Scientist: This site on a DUF262 domain-containing protein from Chamaesiphon mixes exposed aromatic rings with charged and polar groups. How does a helical minibinder cover the greasy parts without stranding the polar ones?

The target is: MNSIKLSEVTISNHDWLVENLCRYFDNDIVSFSPQIDRLSREWDDVSKSRFIESLILGLPIPQLVLASSSTERNKFIVIDGKQRLLALSQFYSSDLILTGLEFWRELEGNTYDSLKSNPYLSDTIFNLDASVLRVSLIRNWQDESLLSDIRSRLKPSYDE

The starting binder is: DEDEELDEFNRLQMELYERLRELRKNGGSEEEFKKELEEFRKAVEELMEEHPEFFEDFLGKPDEYVDDFLDRLLDDFKASQ

Colleague: Every structure and binding outcome here is computed from modelled complexes, not measured. Each candidate edits the incumbent, the best binder so far, and its edits carry forward only if it does better.

Scientist: Is binding diminished with p.Phe9Met, p.Gln13Leu and p.Tyr65Trp? In helix 1, Phe9 grazes target Asn20 and Tyr24, while Gln13 hydrogen-bonds to that asparagine, as does Tyr65 from helix 4.

Colleague: Yes, predicted binding is diminished. Met9 has no stable contact, Leu13 rests on target Leu17 and Asn20, and Trp65 engages target Arg23. Losing both hydrogen bonds to the asparagine may be the cost.

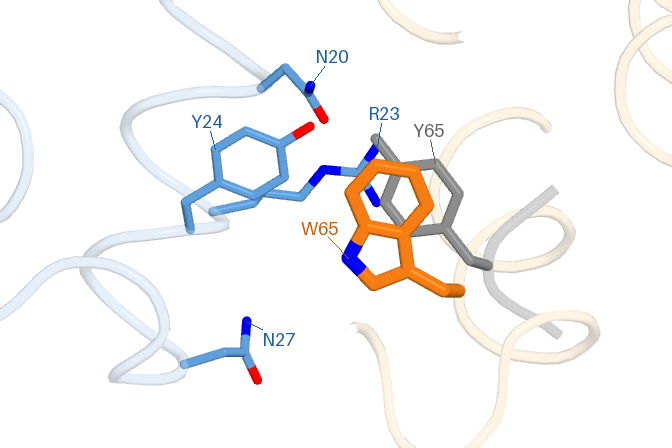
The p.Tyr65Trp edit, old side chain gray and new orange, with target Asn20, Arg23 and Tyr24 in blue. Throughout, dashed lines are the polar contacts of just the one model drawn; some don't hold up in repeat predictions, and the text doesn't count them.

Scientist: Evaluate p.Glu2Lys, p.Asp3Glu and p.Arg21Glu in helix 1: better, worse or equivalent? Glu2 and Asp3 pair with target Arg139, and Arg21 hydrogen-bonds to target Asn127.

Colleague: A worse binder, as modelled. Glu3 keeps its salt bridge, but Lys2 moves to target Asn74 and Glu21 loses the hydrogen bond. The charge reversals are plausible culprits.

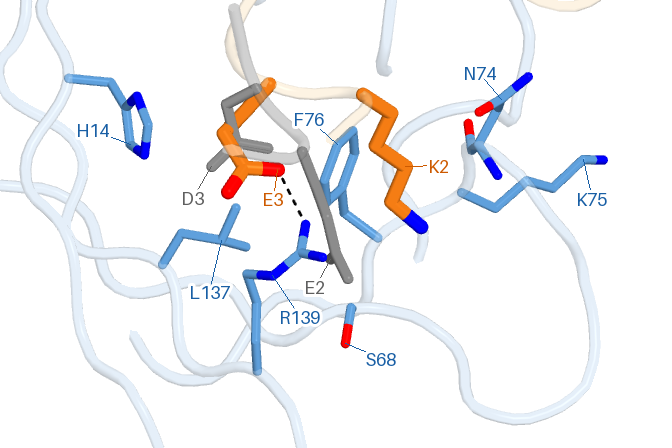
The p.Asp3Glu and p.Glu2Lys edits with target His14, Asn74, Leu137 and Arg139.

Scientist: Could p.Asn10Trp and p.Gln13Tyr cost some grip? Asn10 hydrogen-bonds to target Asn20, Tyr24 and the Leu17 backbone, and Gln13 also bonds to Asn20.

Colleague: Yes, the predicted grip loosens greatly, and no reliable binding pose emerges. Bulky rings probably cannot fit where the amides make their bonds.

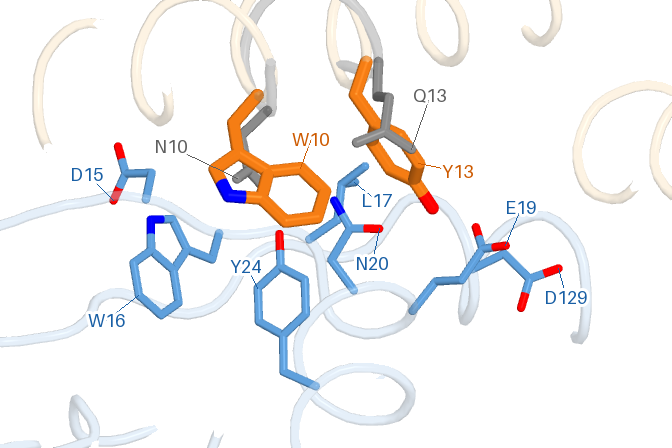
The p.Asn10Trp and p.Gln13Tyr edits laid onto the incumbent's pose, with target Trp16, Leu17, Asn20 and Tyr24.

Scientist: How do p.Glu2Lys and p.Asp7Tyr alter recognition? Glu2 pairs with target Arg139, and Asp7 hydrogen-bonds to target His14.

Colleague: Predicted recognition worsens. Lys2 finds no lasting partner, and Tyr7 lies against the histidine without bonding. Either lost polar interaction could matter.

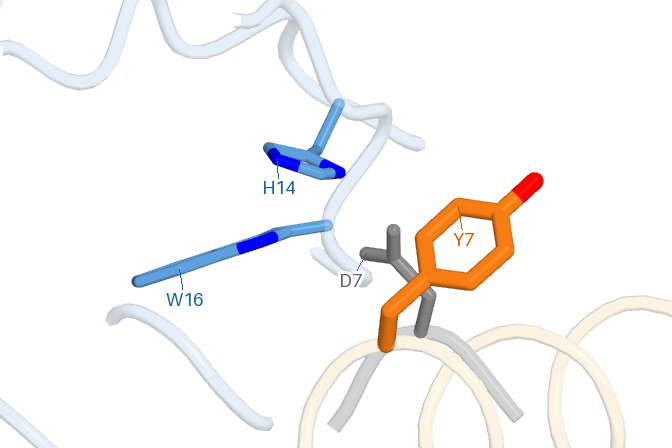
The p.Asp7Tyr edit with target His14 and Trp16.

Scientist: Do p.Leu6Ile, p.Asp57Tyr and p.Tyr65Arg reduce affinity? Leu6 sits against target Trp16 and Tyr24, Asp57 in helix 3 skims target Asn74, and Tyr65 meets target Asn20 and Arg23.

Colleague: No, predicted affinity seems steady. Ile6 adds target Asn74 and Phe76, and Tyr57 reaches target Ile29, but Arg65 disengages. Gains and losses may cancel.

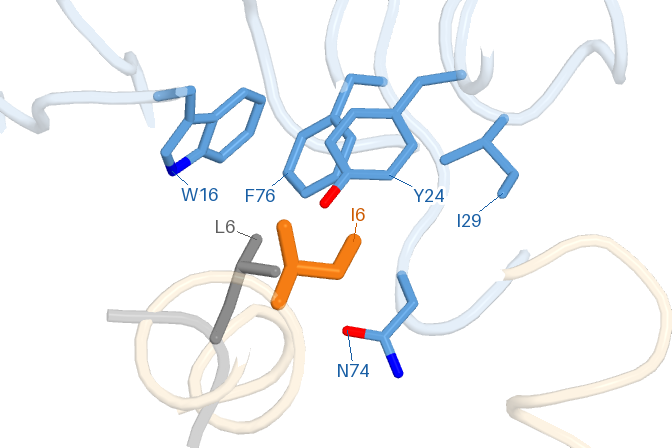
The p.Leu6Ile edit with target Trp16, Tyr24, Asn74 and Phe76.

Scientist: Suppose someone swaps in p.Tyr17Asn and p.Phe69Trp. Is that an upgrade? Tyr17 in helix 1 lies across target Leu17, Phe126, Asp129 and Ala130 and bonds to target Glu19, which Phe69 in helix 4 also touches.

Colleague: No, a predicted downgrade. Trp69 hydrogen-bonds to that glutamate, but Asn17 retains only target Ala130. A small amide probably leaves this largely hydrophobic patch uncovered.

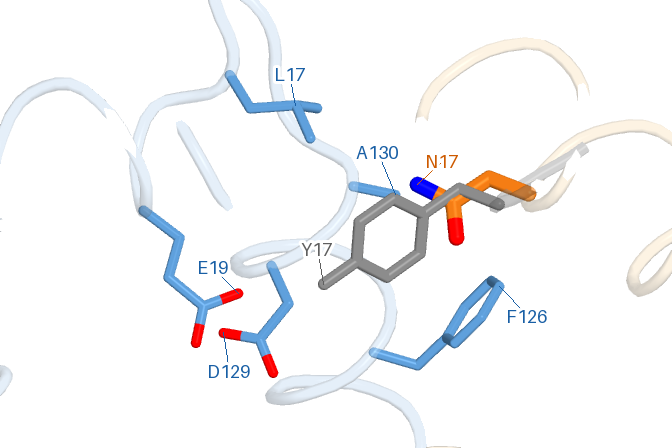
The p.Tyr17Asn edit with target Leu17, Glu19, Phe126 and Ala130.

Scientist: Is binding diminished with p.Tyr17Gln, p.Phe58His and p.Phe69Thr? Tyr17 and Phe69 sit as before, and Phe58 in helix 3 contacts target Tyr24, Ile29, Asn74 and Phe76.

Colleague: Yes, predicted binding is sharply diminished. Gln17 keeps only target Ala130, His58 only target Ile29, and Thr69 hardly reaches the target. Weakening both hydrophobic patches together could explain the size of the drop.

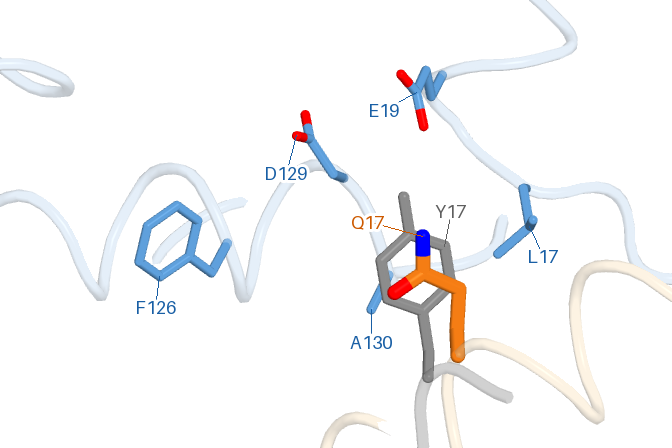
The p.Tyr17Gln edit with target Leu17, Phe126, Asp129 and Ala130.

Scientist: Evaluate p.Leu6Met, p.Asn10Gln and p.Asp57Ser. Leu6 touches target Trp16 and Tyr24, Asn10 bonds to target Leu17, Asn20 and Tyr24, and Asp57 brushes target Asn74.

Colleague: A better binder by prediction, and the new incumbent. Met6 contacts target Trp16 and Phe76. Gln10 keeps the hydrogen bonds and adds packing against target Asn20. Ser57 hydrogen-bonds to target Arg73, Asn74 and Lys75, partly through backbone atoms. A small hydroxyl may suit that loop, though no edit earns the credit alone.

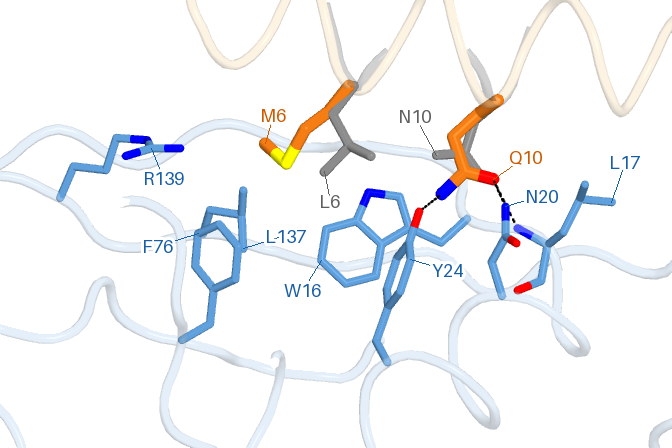
The p.Asn10Gln and p.Leu6Met edits with target Trp16, Leu17, Asn20, Tyr24 and Phe76.

Scientist: Could p.Asp3Met and p.Tyr17Phe cost some grip? Asp3 touches target His14 and pairs with Arg139, while Tyr17 covers the patch around target Phe126.

Colleague: No, the modelled grip stays about as before. Phe17 covers the same patch, suggesting that the ring matters more than the hydroxyl. Met3 lies against target His14, Leu137 and Arg139, and binder Asp1 takes over the salt bridge.

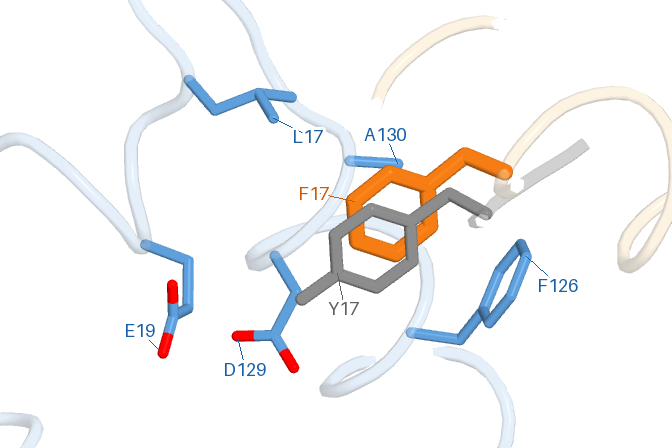
The p.Tyr17Phe edit with target Leu17, Phe126, Asp129 and Ala130.

Scientist: How do p.Glu2Asp and p.Phe58Leu alter recognition? Glu2 now pairs with target Arg73, and Phe58 contacts target Tyr24, Ile29 and Asn74 through Phe76.

Colleague: Predicted recognition improves, making this the incumbent. Asp2 keeps the salt bridge, while Leu58 touches only target Tyr24 and Asn74. Binder Phe54 gains contacts with the target loop, so the smaller leucine may let helix 3 settle differently. Some hydrogen bonds disappear, however, and the contacts don't fully explain the gain.

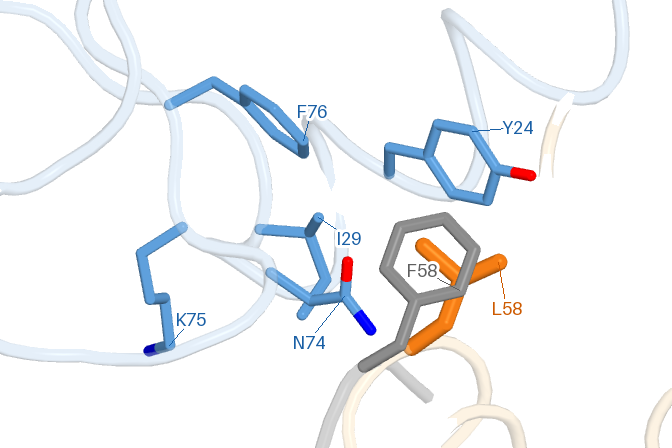
The p.Phe58Leu edit with target Tyr24, Ile29, Asn74 and Phe76.

Scientist: Do p.Met6Val, p.Asp7Asn and p.Gln13Glu reduce affinity? Met6 touches target Trp16, Tyr24 and Phe76, Asp7 bonds to target His14, and Gln13 to target Asn20.

Colleague: Yes, predicted affinity seems to fall steeply. Val6 and Glu13 keep the same partners, Asn7 bonds to target Trp16 instead, and binder Leu20 and Arg21 leave target Phe126. These shifts hardly explain so large a loss, though Glu13 might be repelled by target Glu19.

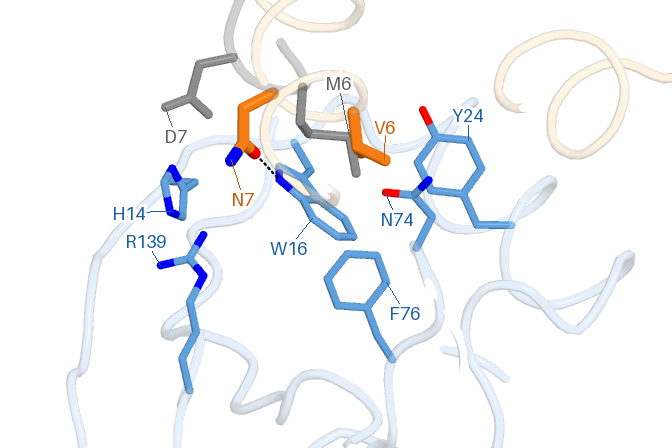
The p.Met6Val and p.Asp7Asn edits with target His14, Trp16, Tyr24 and Phe76.

Scientist: Would p.Asp2Met and p.Phe54Asp be an upgrade? Asp2 pairs with target Arg73, and Phe54 rests on target Arg73 and Asn74.

Colleague: No, a computed downgrade. Met2 touches target Asn74, binder Leu58 loses it, and Asp54 takes over the salt bridge. A relocated charge pair probably cannot replace the ring's packing.

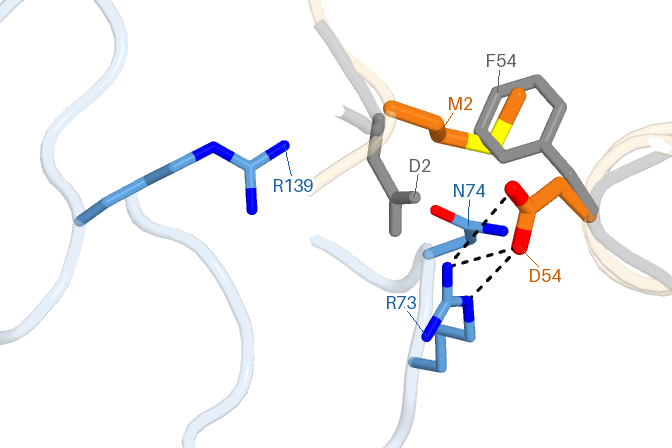
The p.Phe54Asp and p.Asp2Met edits with target Arg73, Asn74 and Arg139.

Scientist: Is binding diminished with p.Arg24Tyr, p.Phe54Leu and p.Phe69Leu? Arg24 in helix 1 pairs with target Asp123 and touches Phe126, Phe54 covers the target loop, and Phe69 meets target Glu19.

Colleague: Yes, diminished in the prediction. The binder's new Tyr24 has no stable partner, Leu54 keeps only target Asn74, and Leu69 scarcely reaches the glutamate. The lost salt bridge and thinner packing may both contribute.

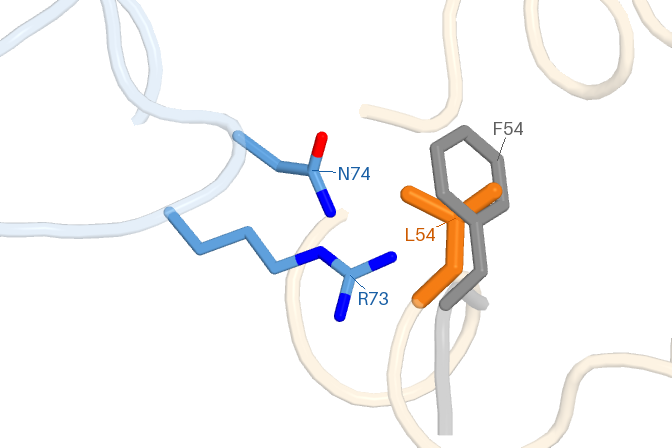
The p.Phe54Leu edit with target Arg73 and Asn74.

Scientist: Evaluate p.Asp76His and p.Ala79Ile in helix 4. Asp76 pairs with target Lys116 but lies near target Asp129, a like charge, and Ala79 grazes the same lysine.

Colleague: About equivalent, as modelled. His76 contacts target Ser122 and Phe126 and bonds to Asp123, while Ile79 makes no lasting contact. The new contacts may simply offset the lost salt bridge and lost packing elsewhere.

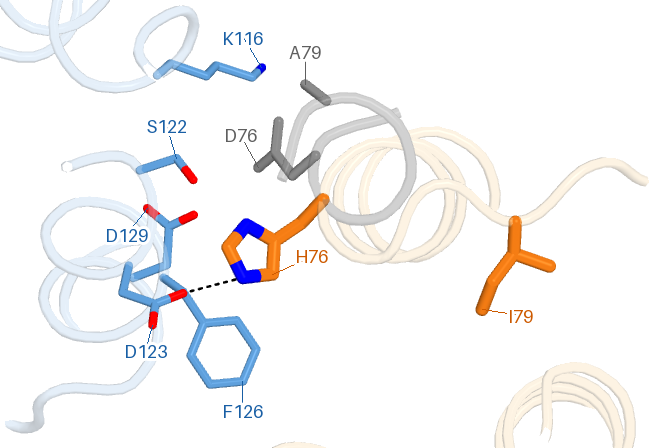
The p.Asp76His and p.Ala79Ile edits with target Lys116, Ser122, Asp123 and Phe126.

Scientist: Could p.Phe54Tyr and p.Leu59Gln in helix 3 cost some grip? Phe54 lies on target Arg73 and Asn74, and Leu59 just brushes target Tyr24.

Colleague: Yes, the predicted grip loosens greatly. Gln59 touches target Asn27, but Tyr54 disengages, and binder Ser57 and Leu58 lose their hold on the loop. Added polarity at either position may displace helix 3.

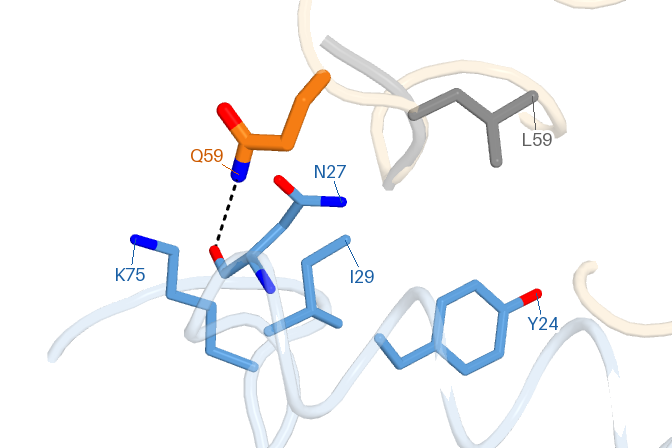
The p.Leu59Gln edit with target Tyr24, Asn27, Ile29 and Lys75.

Scientist: How do p.Gln10Arg, p.Tyr17Phe and p.Leu58Glu alter recognition? Gln10 bonds to target Leu17 and Asn20, Tyr17 spans target Glu19 and the Phe126 patch, and Leu58 touches target Tyr24 and Asn74.

Colleague: Predicted recognition worsens severely, leaving no trustworthy pose. Since Phe17 is tolerated in another candidate, suspicion falls on placing charges at binder positions 10 and 58.

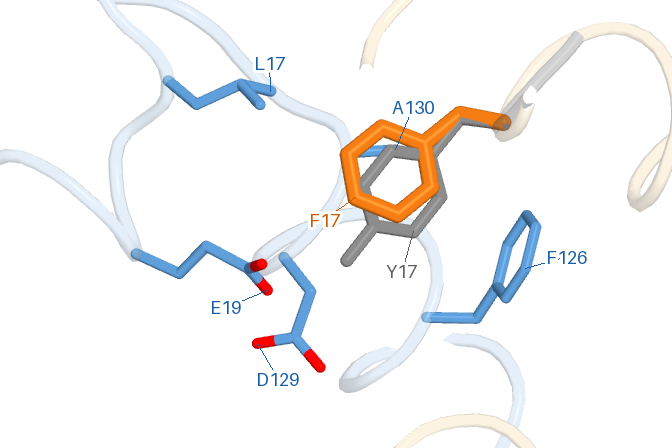
The p.Tyr17Phe edit laid onto the incumbent's pose, with target Leu17, Glu19 and Phe126.

Scientist: Which design is best overall?

Colleague: The one carrying p.Glu2Asp, p.Leu6Met, p.Asn10Gln, p.Asp57Ser and p.Phe58Leu. It is predicted to bind better than the start, with a confidently modelled interface.

Its sequence is: DDDEEMDEFQRLQMELYERLRELRKNGGSEEEFKKELEEFRKAVEELMEEHPEFFESLLGKPDEYVDDFLDRLLDDFKASQ

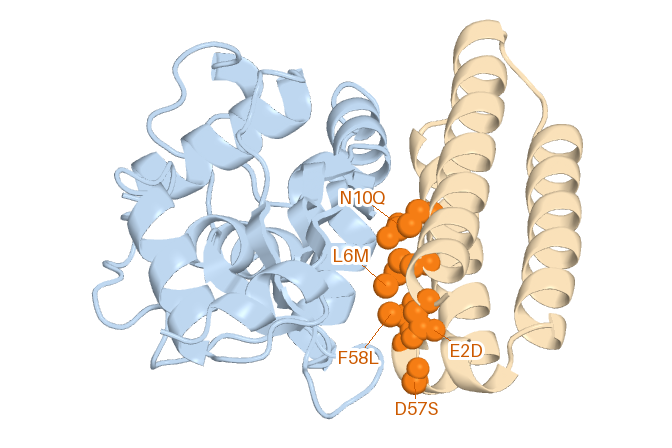
The whole final complex, target pale blue and binder pale orange, with side chains that differ from the start as orange spheres.

Scientist: So what does this target want from a binder?

Colleague: The edits come in groups, so each preference is an inference. Along binder helix 1, the predictions favor an acid at 2, a hydrophobic chain at 6 against target Trp16, and neutral amides at 10 and 13 for target Asn20. They also favor an aromatic ring at 17 over target Leu17 and Phe126, and keeping binder Asp7, Arg21 and Arg24.

In helix 3, they favor Phe54 and a small polar Ser57 against the target loop, with leucines at 58 and 59. Binder positions 3 and 76 seem more forgiving. The predictions argue against bulk or charge at 10, amides at 17, lysine at 2, polar groups at 58 or 59, and replacing Phe54.